The target was dephospho-CoA kinase from a Nitrososphaerales archaeon.

Target sequence: MKKLIKKLILVTGMPGSGKSVVREVAEELGMPVLIMGDVIREEVKKRGLKEEAKSYEFVMRDIRSKLGDQIVAKMIAKKLESIKTDIVFIDGVRSLEEVRYFKTMAKHVHILALLSPFQTRLRRLSSRNRSGDPKNEEELEERDKAELKLGLGDVIAKADYYLVNDDRPKDVFKEDAKKAIIGLVRINQIG

Starting minibinder sequence: SRARVRRRVRALGRFLRELEREGVKDVAFDEGPYLLPAARRLLERRPMGQVDQVLDFLLRAYSTSRSPRWRALGREFARLLREEDAR

Backbone model:
Amino acid sequence: MKKLIKKLILVTGMPGSGKSVVREVAEELGMPVLIMGDVIREEVKKRGLKEEAKSYEFVMRDIRSKLGDQIVAKMIAKKLESIKTDIVFIDGVRSLEEVRYFKTMAKHVHILALLSPFQTRLRRLSSRNRSGDPKNEEELEERDKAELKLGLGDVIAKADYYLVNDDRPKDVFKEDAKKAIIGLVRINQIG
Amino acid sequence: SRARVRRRVRALGRFLRELEREGVKDVAFDEGPYLLPAARRLLERRPMGQVDQVLDFLLRAYSTSRSPRWRALGREFARLLREEDAR
């Protein structure tokens, strides 16, 4: 029988909502963060595929068709076996099926959802200008639709804590994230 | 303050009831599939440290929506907030 992790904090949010700042704070506080997308990127590299959106989409579809809708969560769960801390963050959860799987892995599971308005997310993504990021409203709408089709909206709707990342400075949001994380670390099971 | 939070939560409740009466169920706009369910969850949970921030987010999201209907609804929500503050 596998040892249960004491607490998993599942982080979710639409593209450009600020999940990287939450990751920064968790790491600064000494808590490891596992990123759902990393297992897909690793598989793309293992297959010798070009590291581009088409390869990422193909691999995600391929492993889900062969191994089921919980496969990414199961691959993350394998990484949990080597982690010794009582609290782990999992970034990039996109479906309630993944949440249900993680609930079998830990005594407590909390969902932290980042909320940021569409226009704010668009400005943020446009200004950082990373390869593959949406560059205009139409592209962000399409990206948002794809994320919602995976189930991201259902996860956000079930969140235990909402963290707002609006147009305030990054330092202000980072302090809000720290307060949210400390609260989630300290919360005991209610009931 | 707790009184301010309570007034703003009442405004949200009034807004959601008005949407229900008007048959507004569409969650397929901009950020739609989660905004109404998240607002309802906020009413149920009432996390003390985040209610004002989430309410500000909801107001901002509605008022800056690409949907003219949701912008109009955002103005109605803002009106309800002002009414509750005046009580």
């Amino acid at each position: 029988m596998k040892k249960l992790i004491k607490k998993l904090i599942l982080v979710t949010g639409m593209p450009g909502s600020g999940k990287s700042v939450v990751r920064e704070v968790a790491e600064e506080l000494g808590m490891p963060v596992l990123i759902m997308g990393d297992v897909i990127r690793e598989e793309v590299k293992k297959r010798g595929l070009k590291e581009e959106a088409k390869s990422y989409e193909f691999v995600m579809r391929d492993i889900r068709s062969k191994l089921g809708d919980q496969i990414v969560a199961k691959m993350i769960a394998k990484k949990l076996e080597s982690i010794k801390t009582d609290i782990v963050f999992i970034d990039g959860v996109r479906s309630l099926e993944e949440v249900r799987y993680f609930k079998t892995m830990a005594k407590h599971v909390h969902i932290l959802a980042l909320l940021s308005p569409f226009q704010t997310r668009l400005r943020r993504l446009s200004s950082r200008n990373r390869s593959g990021d949406p560059k205009n409203e139409e592209e962000l709408e399409e990206r948002d639709k794809a994320e919602l089709k995976l189930g991201l909206g259902d996860v956000i709707a079930k969140a235990d804590y909402y963290l707002v990342n609006d147009d305030r400075p990054k330092d202000v949001f980072k302090e809000d994230a720290k307060k949210a994380i400390i609260g989630l670390v300290r919360i005991n099971q209610i009931g | 303050s707790r009184a301010r939070v309570r007034r703003r939560v009442r405004a949200l409740g009034r807004f959601l009831r008005e949407l229900e009466r008007e048959g507004v169920k569409d969650v397929a706009f901009d950020e739609g599939p989660y905004l109404l369910p998240a607002a309802r969850r906020l009413l149920e949970r009432r996390p003390m440290g985040q209610v004002d921030q989430v309410l500000d987010f909801l107001l901002r999201a509605y008022s800056t929506s690409r949907s003219p209907r949701w912008r109009a609804l955002g103005r109605e929500f803002a009106r309800l907030l002002r009414e509750e503050d005046a009580r």

All structures and binding outcomes here were predicted, with no affinity measurements behind them.

## Mutant 1

Y34W+R41G+Q50L was predicted to impair binding severely relative to the starting design, the initial template. Binder Y34 had rested against target M14, L115, G153 and I156, and binder Q50 against target Y161. Binder R41 had formed a salt bridge with target D160 and hydrogen bonds to the backbone of K158 and A159. Glycine could not supply those bonds, but the mutant had no reliable placement, leaving the cause uncertain.

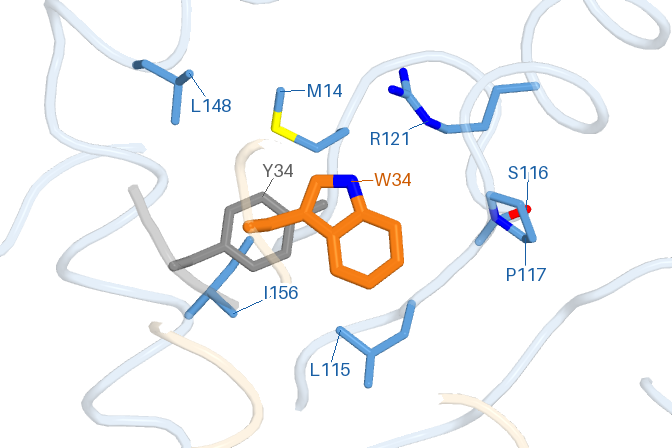
Y34W near target M14, L115 and I156, with the old side chain gray, the new one orange and target residues blue. Throughout, dashed lines are the polar contacts of just the one model drawn; a bond that most other predictions lack is treated as absent in the text.

## Mutant 2

E31A+Y34H+R41L was also predicted to impair binding greatly. Binder E31 had touched target F118 and hydrogen-bonded to its backbone. Alanine and leucine removed the polar groups of binder E31 and R41, while histidine put a smaller, more polar ring at 34. No trustworthy complex emerged to separate these effects.

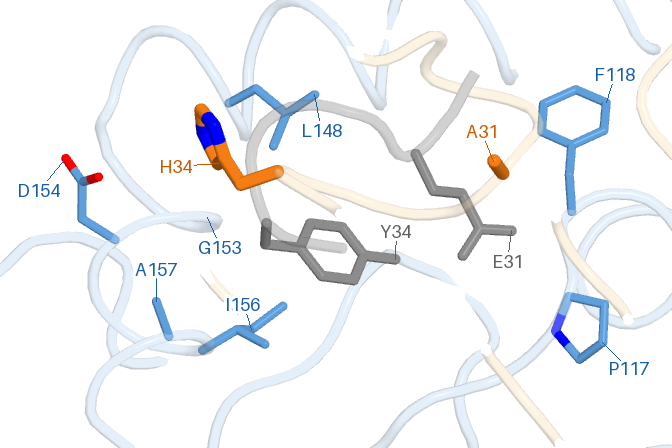
Y34H and E31A with target F118, L148, G153 and I156.

## Mutant 3

With F57Y+R66H, predicted binding was sharply impaired. Binder F57, in helix 3, had lain across target L115, S116, P117 and V164, while binder loop residue R66 had touched target F118 and paired with E141. A hydroxyl may have suited the largely nonpolar patch poorly, and mostly neutral histidine may have lost the salt bridge, but the new contacts were unresolved.

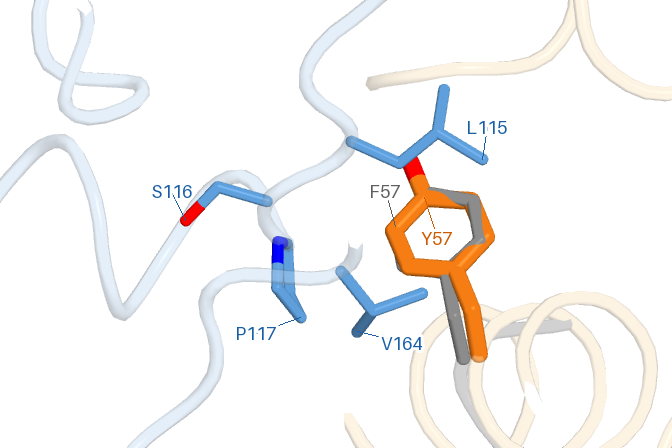
F57Y beside target L115, S116, P117 and V164.

## Mutant 4

E31I+R41E+R66H was predicted to impair binding heavily and gave no dependable pose. Glutamate at binder position 41 would have faced the acidic target D160 and the backbone carbonyls that suited arginine. Repulsion was thus a plausible cause, although the other swaps also altered both binder residues touching target F118.

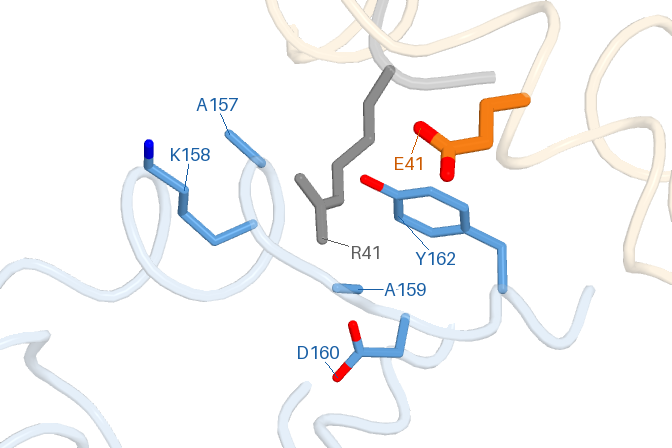
R41E laid onto the template's pose, near target K158, A159 and D160.

## Mutant 5

For R41K+Q53Y+R60K, the prediction was greatly impaired binding. Binder Q53 had contacted target V164, and binder R60 had touched target P117 and paired with D167, close to the like-charged R123. Lysine kept both charges but lacked arginine's broad, multiply hydrogen-bonding tip. Charge alone may have been insufficient, or tyrosine too bulky; the uncertain pose allowed either reading.

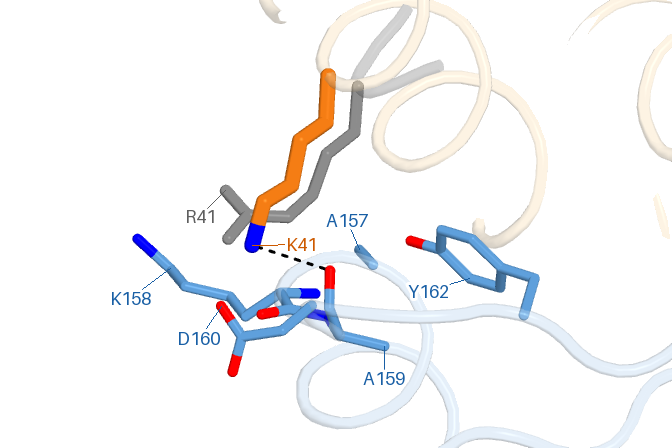
R41K with target K158, A159, D160 and Y162.

## Mutant 6

Y34I+Q53F+R60G was predicted to impair binding markedly. It removed the binder's ring beside target I156, added one near target V164 and deleted the partner of target D167. Glycine may also have loosened binder helix 3, but there was no credible complex to inspect.

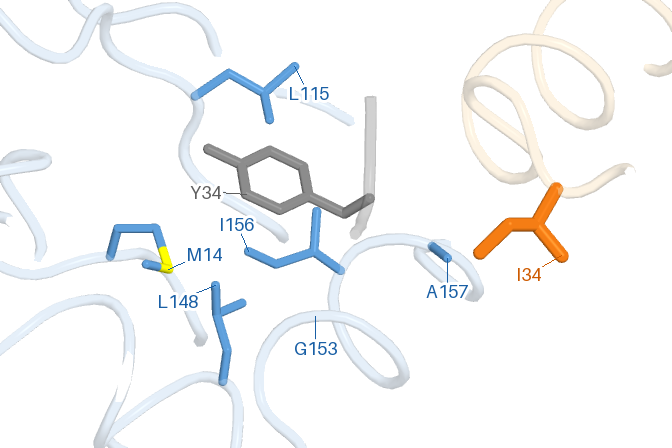
Y34I laid onto the template's pose, among target M14, L115, G153 and I156.

## Mutant 7

Predicted binding was again severely impaired by Y34I+Q50K+Q53W. Besides losing its tyrosine, the binder traded the glutamines facing target Y161 and V164 for a charged side chain and a large ring. Either could have disturbed the fit of helix 3 against that target strand, though the mutant could not be placed reliably.

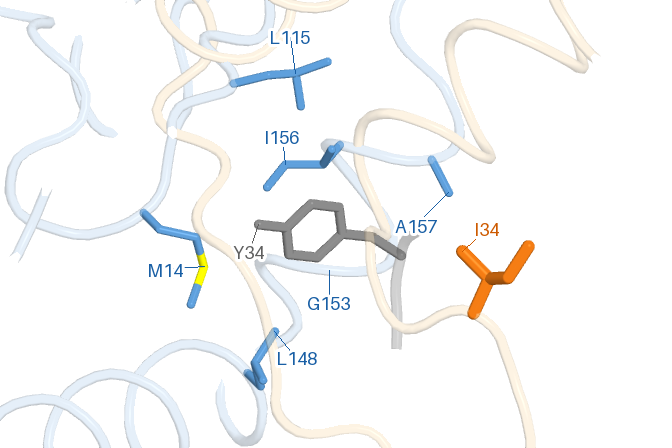
Y34I superimposed on the template's pose, near target L148, G153, I156 and A157.

## Mutant 8

Y34N+Q53R+R66K left predicted binding about unchanged, and the template stayed. Binder N34 gave up the tyrosine's packing and only grazed target A157. Binder R53 kept target V164, reached R168 despite their like charges, and formed a salt bridge with D176. Binder K66 lost target F118 but paired with both E137 and E141.

Elsewhere, binder P33 gained target I156, and binder D30 no longer sat near the like-charged target E141. Gains may have offset losses; at least in this combination, Y34 was dispensable.

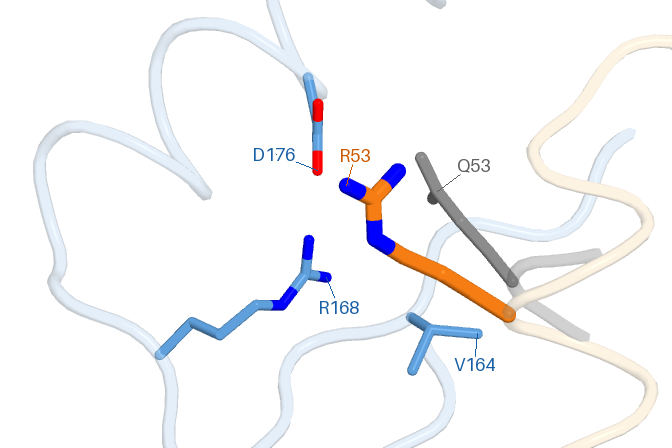
Q53R with target V164, R168 and D176.

## Mutant 9

Q50I+Q53R was predicted to impair binding strongly, leaving no dependable pose. Because Q53R had been tolerated in mutant 8, suspicion fell on replacing the binder's flexible, polar Q50 with branched isoleucine beside target Y161. However, the companion swaps in mutant 8 could have masked a cost of R53.

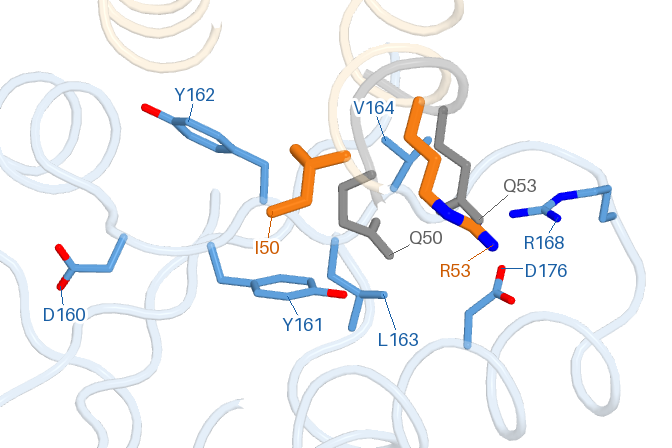
Q50I and Q53R laid onto the template's pose, along target Y161, Y162, V164 and D176.

## Mutant 10

P37Y+V54W+R66Y greatly impaired predicted binding. The compact binder residues P37 and V54 had fitted against target A157 and Y162, respectively, where large rings may have lacked room. Tyrosine at 66 also removed the charge that paired with target E141. The new arrangement was too uncertain to single out a swap.

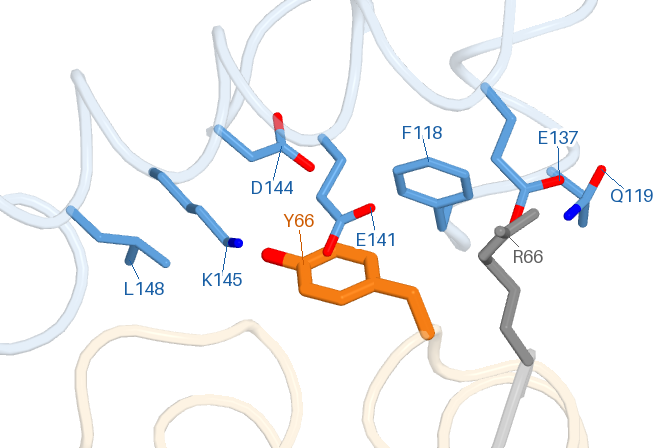
R66Y near target F118, E137 and E141.

## Mutant 11

A28G+D30E+P47D was predicted to improve binding and became the template. Binder D30 had sat near the negative target E141, whereas the longer E30 lay against target D144 and L148. Binder positions 28 and 47 made no steady target contact before or after.

The pose shifted: binder Y34 left target M14 and L115 and gained D154, while binder P33 lost target L148. Binder L35 and A38 picked up target L115 and A157, respectively. Reseating helix 2 or easing repulsion may have helped, but no swap was tested alone.

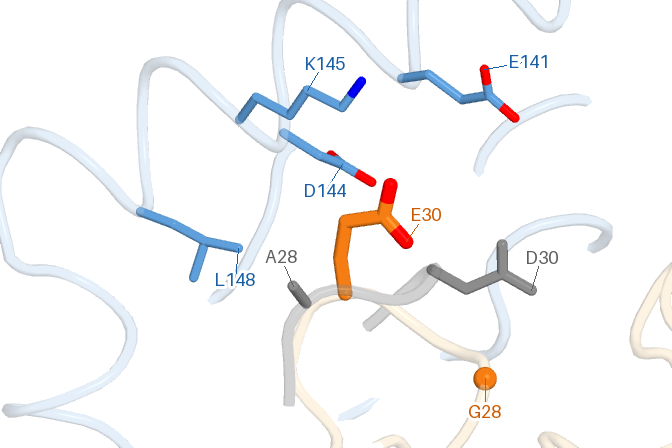
D30E and A28G with target E141, D144, K145 and L148.

## Mutant 12

Adding E31I+P37E+Q53A improved predicted binding further, and all three swaps were carried forward. In the shifted template, binder P37 had no steady contact; E37 rested on target A157 and formed a salt bridge with K158. Binder E31 had only brushed target M14, S116, R121 and L148, and I31 lightly touched the nonpolar M14, L148 and I156. Binder A53 kept just a faint contact with target V164.

Binder R41 regained a hydrogen bond to the target K158 backbone while losing one to Y162. Binder A61 met target P117, and binder R66 lost target E137. The new charge pair and a better nonpolar match at 31 were both plausible contributors.

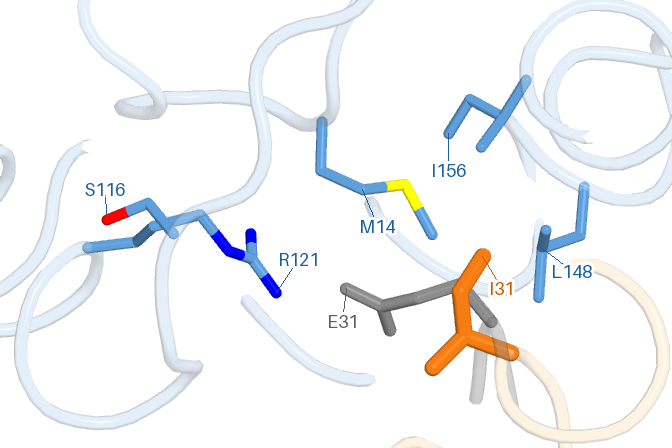
E31I among target M14, S116, R121, L148 and I156.

## Mutant 13

L35I+A38G+Q50L was predicted to impair binding severely. Binder I35 kept the contact with target L115, but G38 scarcely reached target A157 and Y162, against which alanine had nestled. Binder L50 still touched target Y161 but lost glutamine's hydrogen bond to the Y162 backbone. That bond, the missing methyl group and glycine's weak helix preference could each have mattered.

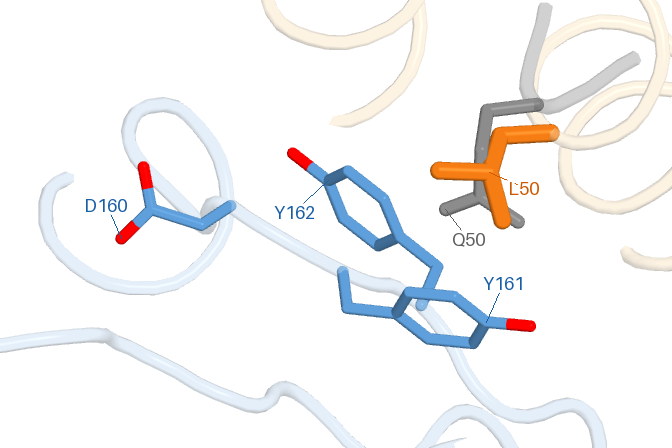
Q50L beside target D160, Y161 and Y162.

## Mutant 14

With L36K+L81E, predicted binding was impaired, so the template was kept. Neither binder position contacted the target steadily, before or after. Elsewhere, binder E37 lost its salt bridge to target K158 and binder A61 lost target P117, while binder R66 paired again with target E137. Replacing leucines with charged residues may have disturbed the binder's own packing.

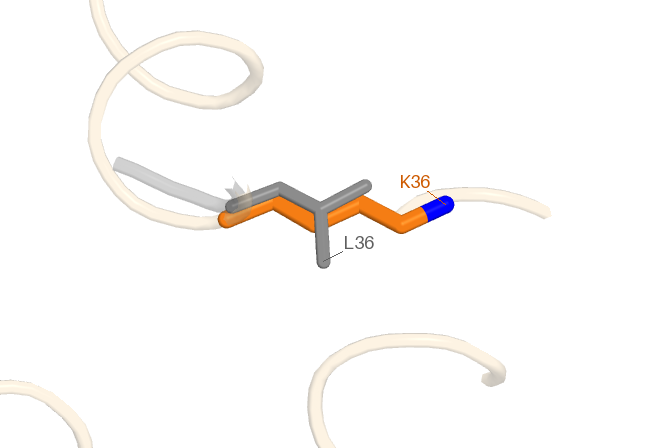
L36K, with no target residue close enough to be drawn.

## Mutant 15

A61D+E76R was predicted to improve binding, and both swaps were kept. Binder D61 preserved alanine's contact with target P117 and added a hydrogen bond to the F118 backbone, presumably with its carboxylate accepting from the amide. Binder position 76, in helix 4, had no steady target contact as either residue. The new bond was the more direct explanation, though E76R could have helped indirectly.

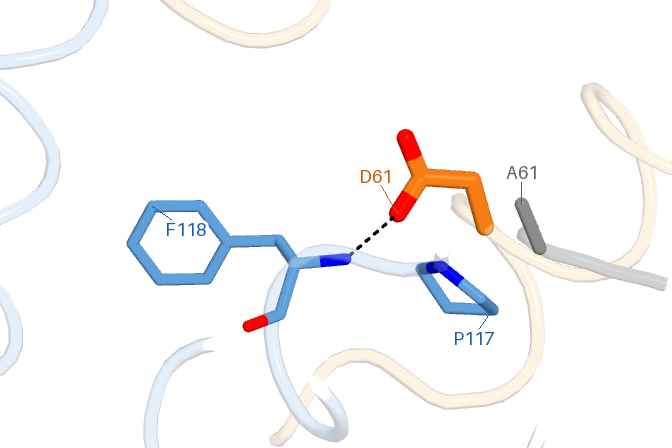
A61D next to target P117 and F118.

## What the predictions favored

Mutant 15 was the best design overall. It carried A28G+D30E+E31I+P37E+P47D+Q53A+A61D+E76R, which together were predicted to improve binding greatly over the start, with a confidently modelled interface.

Final sequence: SRARVRRRVRALGRFLRELEREGVKDVGFEIGPYLLEAARRLLERRDMGQVDAVLDFLLRDYSTSRSPRWRALGRRFARLLREEDAR

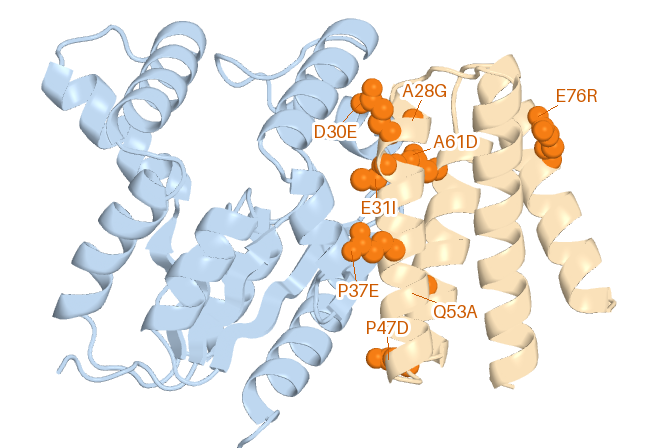
The whole final complex, with the target pale blue, the binder pale orange and side chains that differ from the start as orange spheres.

The predictions favored close packing by binder helices 2 and 3. Phenylalanine at 57 covered target L115, S116, P117 and V164, and leucine at 35 also met target L115. Compact A38 and V54, along with L42, presented nonpolar surface to target Y162. Binder Y34 lay over target G153, D154 and A157, although one combination tolerated asparagine there.

Around this packing, the favored side chains hydrogen-bonded to the target's backbone: arginine at 41 to A157, K158 and A159, glutamine at 50 to Y162, and aspartate at 61 to F118. Complementary charges added to the interface, with binder E37, R45 and R60 pairing with target K158, D160 and D166, respectively.

The predictions argued most consistently against replacing binder R41, even with lysine, or Q50: every such mutant fared far worse, though each carried other swaps. More tentatively, they disfavored large rings at binder positions 37, 53 and 54, tyrosine at 57, glycine at 38, loss of the positive charge at 66, and charged replacements for L36 and L81.